Researcher: The target is a phage tail assembly protein from Enterobacteriaceae.

Target sequence: MAQDYHHGVRVVEINEGKRGKTEIAEIVLRKPQSGALRGTRLQAIMDMDVGAMMTIIPRISTPALTAQEMAEMDPADLTALSVEVVTFLLKKSVLAGLPTA

Starting binder: MSFSEEELEEFERLVESILKGFKRMVEFFIDQYEEEFEKEKEGLSEEEKEEKREELEALKKRFKKQKKKLEKKLEKLKKEA

Predicted structure:
Amino acid sequence: MAQDYHHGVRVVEINEGKRGKTEIAEIVLRKPQSGALRGTRLQAIMDMDVGAMMTIIPRISTPALTAQEMAEMDPADLTALSVEVVTFLLKKSVLAGLPTA
Amino acid sequence: MSFSEEELEEFERLVESILKGFKRMVEFFIDQYEEEFEKEKEGLSEEEKEEKREELEALKKRFKKQKKKLEKKLEKLKKEA
Repeated sequence: MAQDYHHGVRVVEINEGKRGKTEIAEIVLRKPQSGALRGTRLQAIMDMDVGAMMTIIPRISTPALTAQEMAEMDPADLTALSVEVVTFLLKKSVLAGLPTA
Repeated sequence: MSFSEEELEEFERLVESILKGFKRMVEFFIDQYEEEFEKEKEGLSEEEKEEKREELEALKKRFKKQKKKLEKKLEKLKKEA
């Protein structure tokens, strides 16, 4: 689960993650900066649009996921990452007073 | 610090959007899985069909747990606002 919620990162356990012959067990999501939203809209992310998630997640993840890795991701893993993204952005938007646009 | 009425209204709107979006995402993946099963089932043994159904039920259970987790996170954020 996301143990470092208060420190601006989320650690998400991945069940089916791979990179070459190495398994990816965890993905760390950083607090999104405004630049992470370029080319997508905050409302699309808050609507949990799959395309918007595939755009933003690689920008804030460690390891930095490729487009192929995003396209091949297990649906439940993608959904878990998406939950962390929206809850991350919801807190930042409210606490920072950022408008939705 | 106190949140304005406008900030609270925006928060509630975003929460509603997230919950509707989560439902759509889960439905999209479940529908996709069911569509793939329908295309493949004529070439599957009865044992293979049952395995596919069990995989779908396991996926639905994972999504249900994720929904509860999302609801708890949203509740916690609402209390902090």

All structures and effects on binding here are computed, not measured.

Choose one label for the first step, E55K in the binder's second helix: beneficial, detrimental or neutral.

Modeller: Beneficial, by prediction, so it carries forward. The charge reverses, but neither side chain keeps a steady hold on the target, so the contacts don't explain the gain.

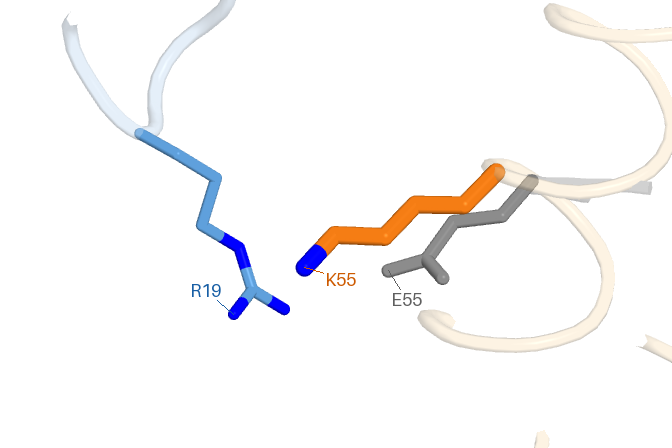
E55K near target Arg19, with the old side chain gray, the new one orange and the target blue. Here and below, any dashes link polar atoms that lie close in one sampled model; a bond that most other predictions lack is treated as absent in the text.

Researcher: Frankly, is adding E7Q, E54A, L59N and L77I bad news for binding?

Modeller: No, good news: predicted binding rises, making this the best design so far. Binder Ile77 keeps leucine's contacts with target Leu90 and Lys91 and adds Thr87 and Val94, so its branched shape may fit better. Binder Gln7 gains a hydrogen bond to the target's Gly97 backbone, and binder Lys55 now forms salt bridges with target Glu16 and Asp74. Binder position 59 still meets target Ala76, while position 54 stays uninvolved. No edit can take sole credit.

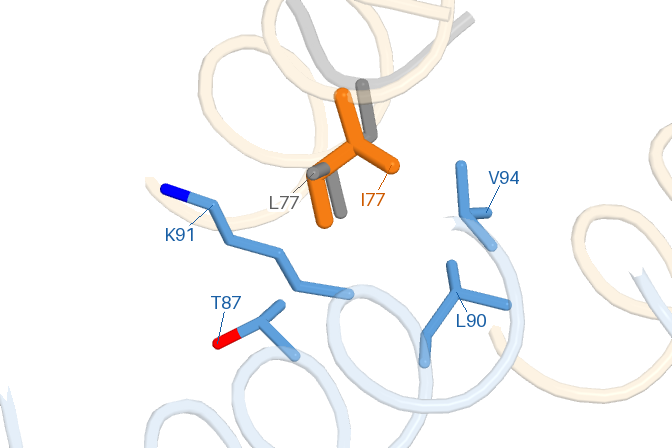
L77I with target Thr87, Leu90, Lys91 and Val94.

Researcher: Is the variant with F3Y, I18F, F29W and L70E going to bind worse?

Modeller: Yes, far worse in the prediction, so it is dropped. The binder shifts, and its position 18 loses a backbone hydrogen bond to target Met46. Binder Glu70 also brings negative charge near target Glu84. Extra bulk and repulsion could both contribute.

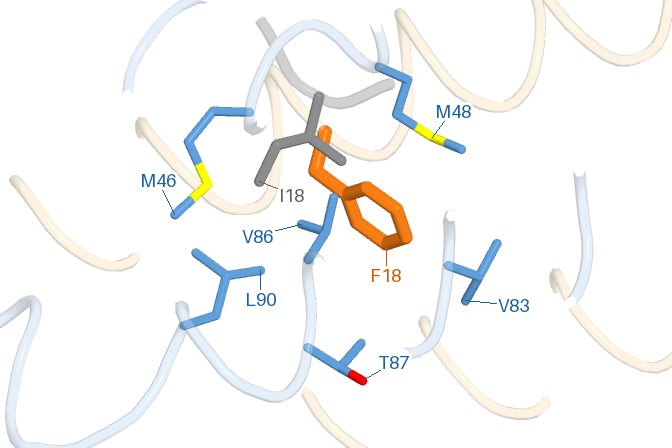
I18F with target Met46, Met48, Val83, Val86, Thr87 and Leu90.

Researcher: Which label fits M25F, F29T, K55L and L70N together?

Modeller: Strongly detrimental, as computed, with no reliable placement of the binder. In the best design so far, Met25, Phe29 and Leu70 cover nonpolar target residues including Met48, Pro75 and Val83, respectively. Disturbing that cover and removing binder Lys55's charge are plausible causes.

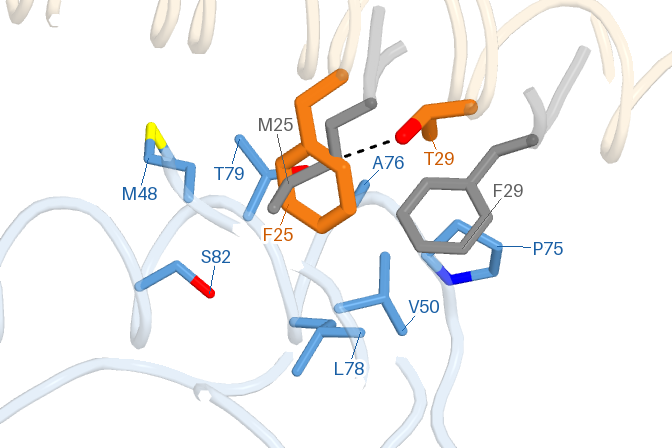
M25F and F29T with target residues including Met48, Val50, Pro75 and Leu78.

Researcher: Is E71K bad news?

Modeller: No, the predicted news is neutral, and the edit isn't kept. This second-helix position makes no lasting target contact with either charge.

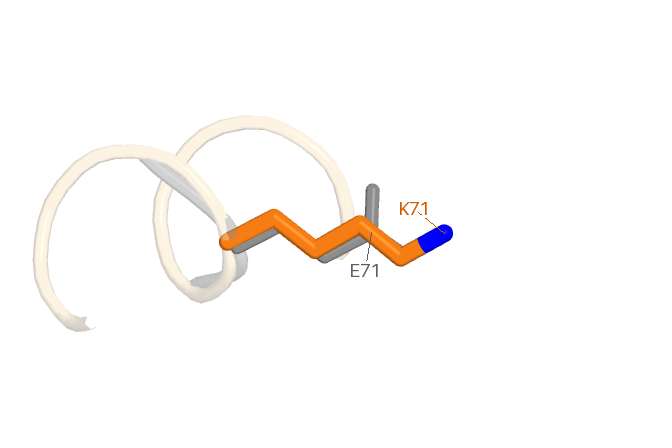
E71K, with no target residue close enough to draw.

Researcher: Will the F11Y variant bind worse?

Modeller: No, about equally, by prediction, so binder Phe11 stays. Either ring rests against target Leu90, Val94 and Leu98, and the added hydroxyl brings no evident benefit. Binder Gln7 loses its hydrogen bond, suggesting that bond is dispensable.

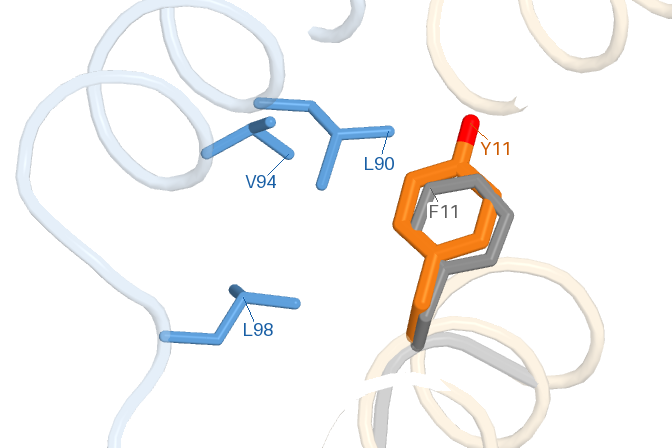
F11Y with target Leu90, Val94 and Leu98.

Researcher: How would you label F3L, F29L, K69R and I77L?

Modeller: Detrimental to modelled binding, so none is kept. Binder position 3 loses target Val94 and only grazes Leu98, binder position 29 loses target Val50 and Leu78, and binder position 77 loses target Thr87 and Val94. Binder Arg69 preserves the salt bridge to target Glu84, so thinner packing is the likelier cause.

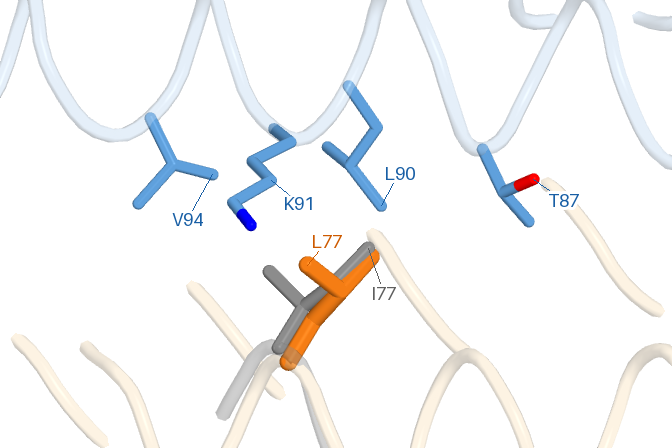
I77L with target Thr87, Leu90, Lys91 and Val94.

Researcher: Are M1W, F11R, I18L and L70K bad news?

Modeller: Yes, predicted binding suffers badly, and no dependable complex emerges. Charged side chains replace binder Phe11, which covers target Leu90, Val94 and Leu98, and binder Leu70, which covers target Val83. Burying charge against hydrocarbon is costly, although this step can't separate the edits.

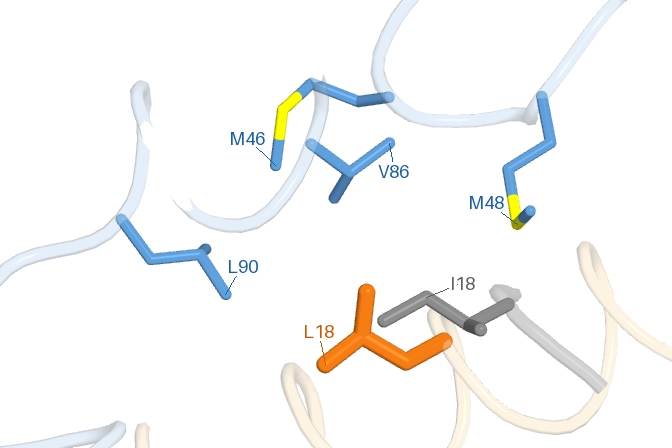
I18L with target Met46, Met48, Val86 and Leu90.

Researcher: Is the G43S variant going to bind worse?

Modeller: No, it is expected to bind about equally, and glycine stays. Neither residue engages the target from this binder loop.

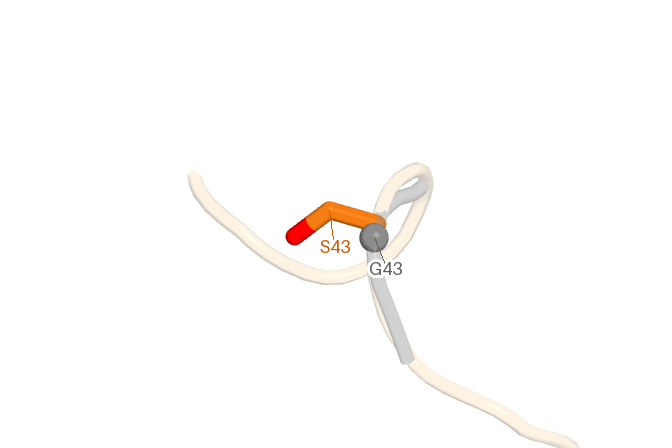
G43S, with no target residue near enough to show.

Researcher: Pick a label for E6Y, F29T, N59D and R62H.

Modeller: Detrimental, by a large predicted margin, and the binder shifts. Its His62 lacks arginine's salt bridges to target Asp74 and Asp77, while its Asp59 puts like charge beside that same Asp74. Binder Thr29 retains only target Pro75. Poorer charge pairing and packing seem to outweigh binder Tyr6's packing against target Thr100 and Ala101.

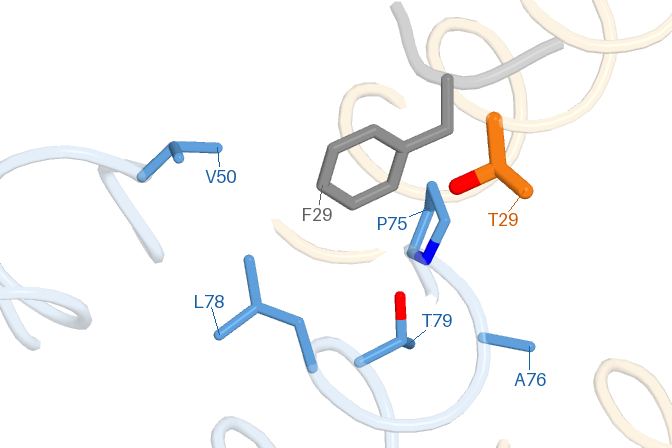
F29T with target Val50, Pro75, Ala76, Leu78 and Thr79.

Researcher: Honestly, is L14I bad news?

Modeller: No, it's neutral in the prediction, and leucine stays. In the binder's first helix, isoleucine keeps target Met46 but loses Leu90, which binder Phe11, Ile18 and Ile77 may cover well enough.

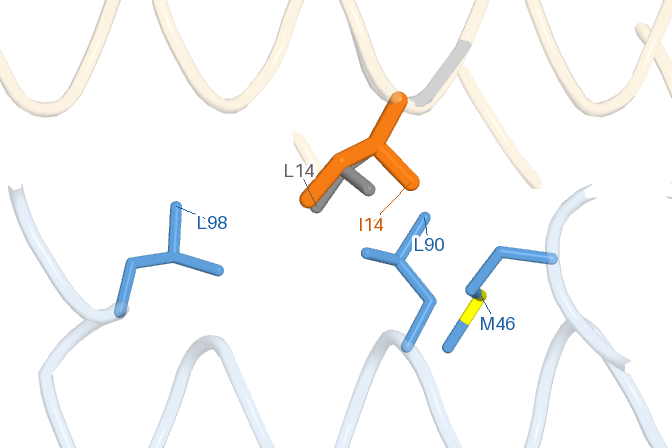
L14I with target Met46, Leu90 and Leu98.

Researcher: Will the L70H variant bind worse?

Modeller: Yes, it is predicted to bind far worse, with no trustworthy bound arrangement, so it is discarded. This edit isolates binder Leu70, which lies against target Val83. A flat, polar histidine probably suits that spot poorly. Losing leucine could also have contributed to the earlier results involving L70E, L70N and L70K.

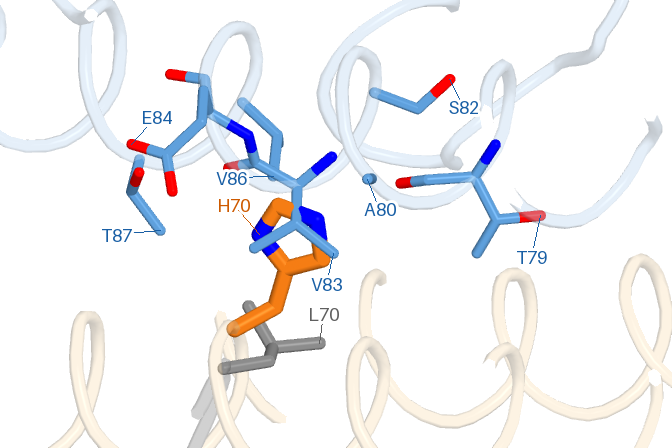
L70H laid onto the earlier design's pose, with target residues including Val83, Glu84 and Thr87.

Researcher: Is Q66L beneficial, detrimental or neutral?

Modeller: Neutral, as computed, and not adopted. In the binder's second helix, leucine keeps contact with target Thr79 and Ala80 but cannot make glutamine's hydrogen bond to the Ala76 backbone. Binder Arg62 trades its bridge to target Asp74 for a hydrogen bond to the target's Glu13 backbone. These changes may roughly balance.

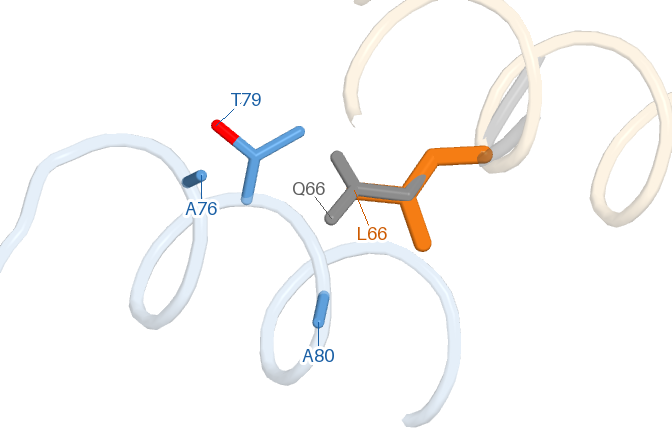
Q66L with target Ala76, Thr79 and Ala80.

Researcher: Are M1R, F22H, R62Y and K73F bad news for binding?

Modeller: Yes, modelled binding suffers greatly, so they are dropped. Binder position 22 keeps target Met48 but loses Thr79 and Val83. Binder Tyr62 gives up the salt bridges to target Asp74 and Asp77, and binder Phe73 the bridge to target Glu84. Lost packing and lost charge may both matter.

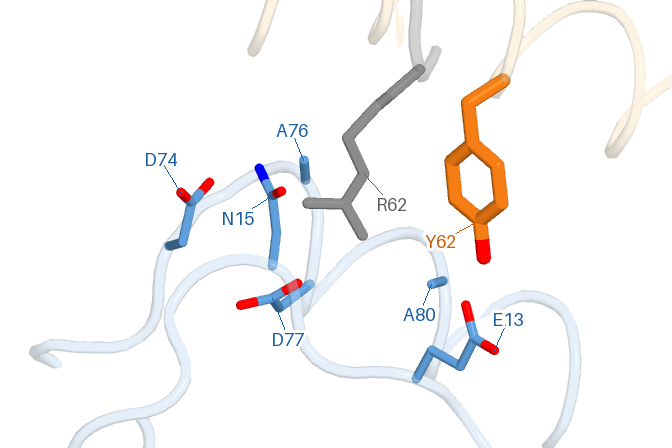
R62Y with target residues including Asn15, Asp74, Asp77 and Ala80.

Researcher: Is the variant with S17F, V26Q, L70A and K73Y going to bind worse?

Modeller: Yes, far worse by prediction, and its placement is too uncertain to read contacts from. The edits remove binder Ser17's hydroxyl, which bonds to the target around Asp47, and binder Lys73's charge. Alanine is also probably too short to replace binder Leu70 against target Val83.

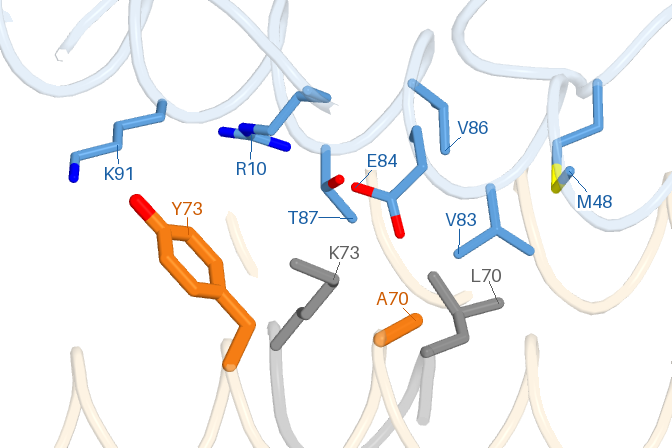
K73Y and L70A laid onto the earlier design's pose, with target residues including Arg10, Val83, Glu84 and Thr87.

Researcher: What label goes with F3I, R62I, F63W and I77T?

Modeller: Detrimental, in the prediction, so none carries forward. Binder Trp63 keeps the packing against target Pro75, Ala76 and Thr79 and adds a hydrogen bond to Thr79. But binder Ile3 disengages, Ile62 cannot form salt bridges, and Thr77 loses target Thr87 and Lys91. The losses apparently dominate.

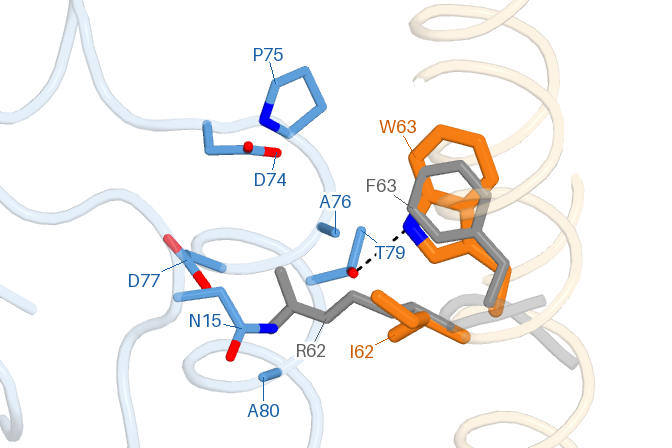
F63W and R62I with target residues including Asp74, Pro75, Asp77 and Thr79.

Researcher: Is S17R bad news?

Modeller: No, neutral news for predicted binding, so serine stays. Serine hydrogen-bonds to target Asp47 and the Met46 backbone, whereas arginine forms a salt bridge with Asp47 and bonds to the target's Gln43 backbone. Binder Ile18 loses its backbone bond to target Met46, and the exchange appears even.

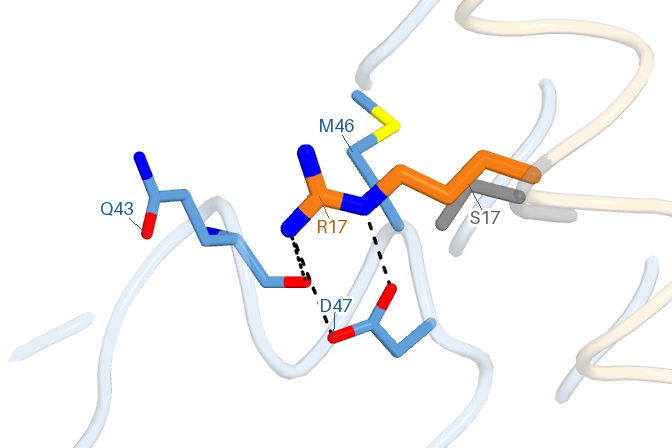
S17R with target Gln43, Met46 and Asp47.

Researcher: Which design is best overall?

Modeller: The one from the second step, carrying E7Q, E54A, E55K, L59N and L77I. It is predicted to bind far better than the starting binder.

Final sequence: MSFSEEQLEEFERLVESILKGFKRMVEFFIDQYEEEFEKEKEGLSEEEKEEKRAKLEANKKRFKKQKKKLEKKLEKIKKEA

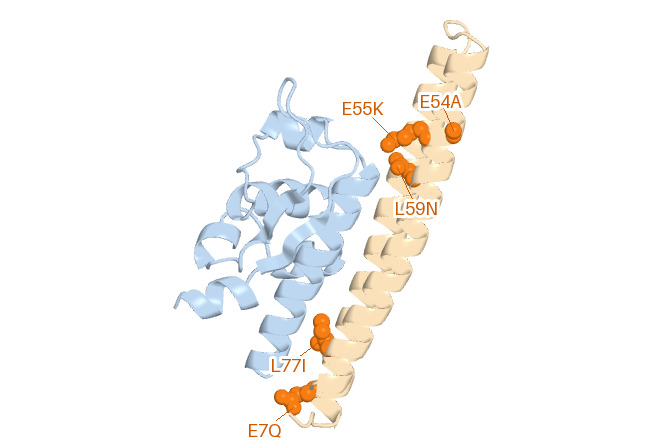
The final complex, with the target pale blue, the binder pale orange and side chains that differ from the start as orange spheres.

Researcher: What does this target want from a binder?

Modeller: The predictions favor a continuous nonpolar face across both helices. The clearest case is binder Leu70 against target Val83. Evidence from combined edits also supports keeping binder Phe3, Phe11 and Ile77 around target Val94, binder Ile18, Phe22 and Met25 around target Met48, and binder Phe29 against target Pro75 and Leu78.

Beside that face, they favor positive charge: binder Lys55 near target Glu16 and Asp74, binder Arg62 near target Asp74 and Asp77, and binder Lys69 and Lys73 near target Glu84. Of these, only Lys55 shows a benefit in isolation, and it does so before its salt bridges appear.

Binder positions 11, 14, 17, 43, 66 and 71 tolerate the single edits tried, without gain. The predictions argue against polar or charged residues in the nonpolar face, shrinking its aromatic side chains, and placing acidic residues beside target Asp74 or Glu84.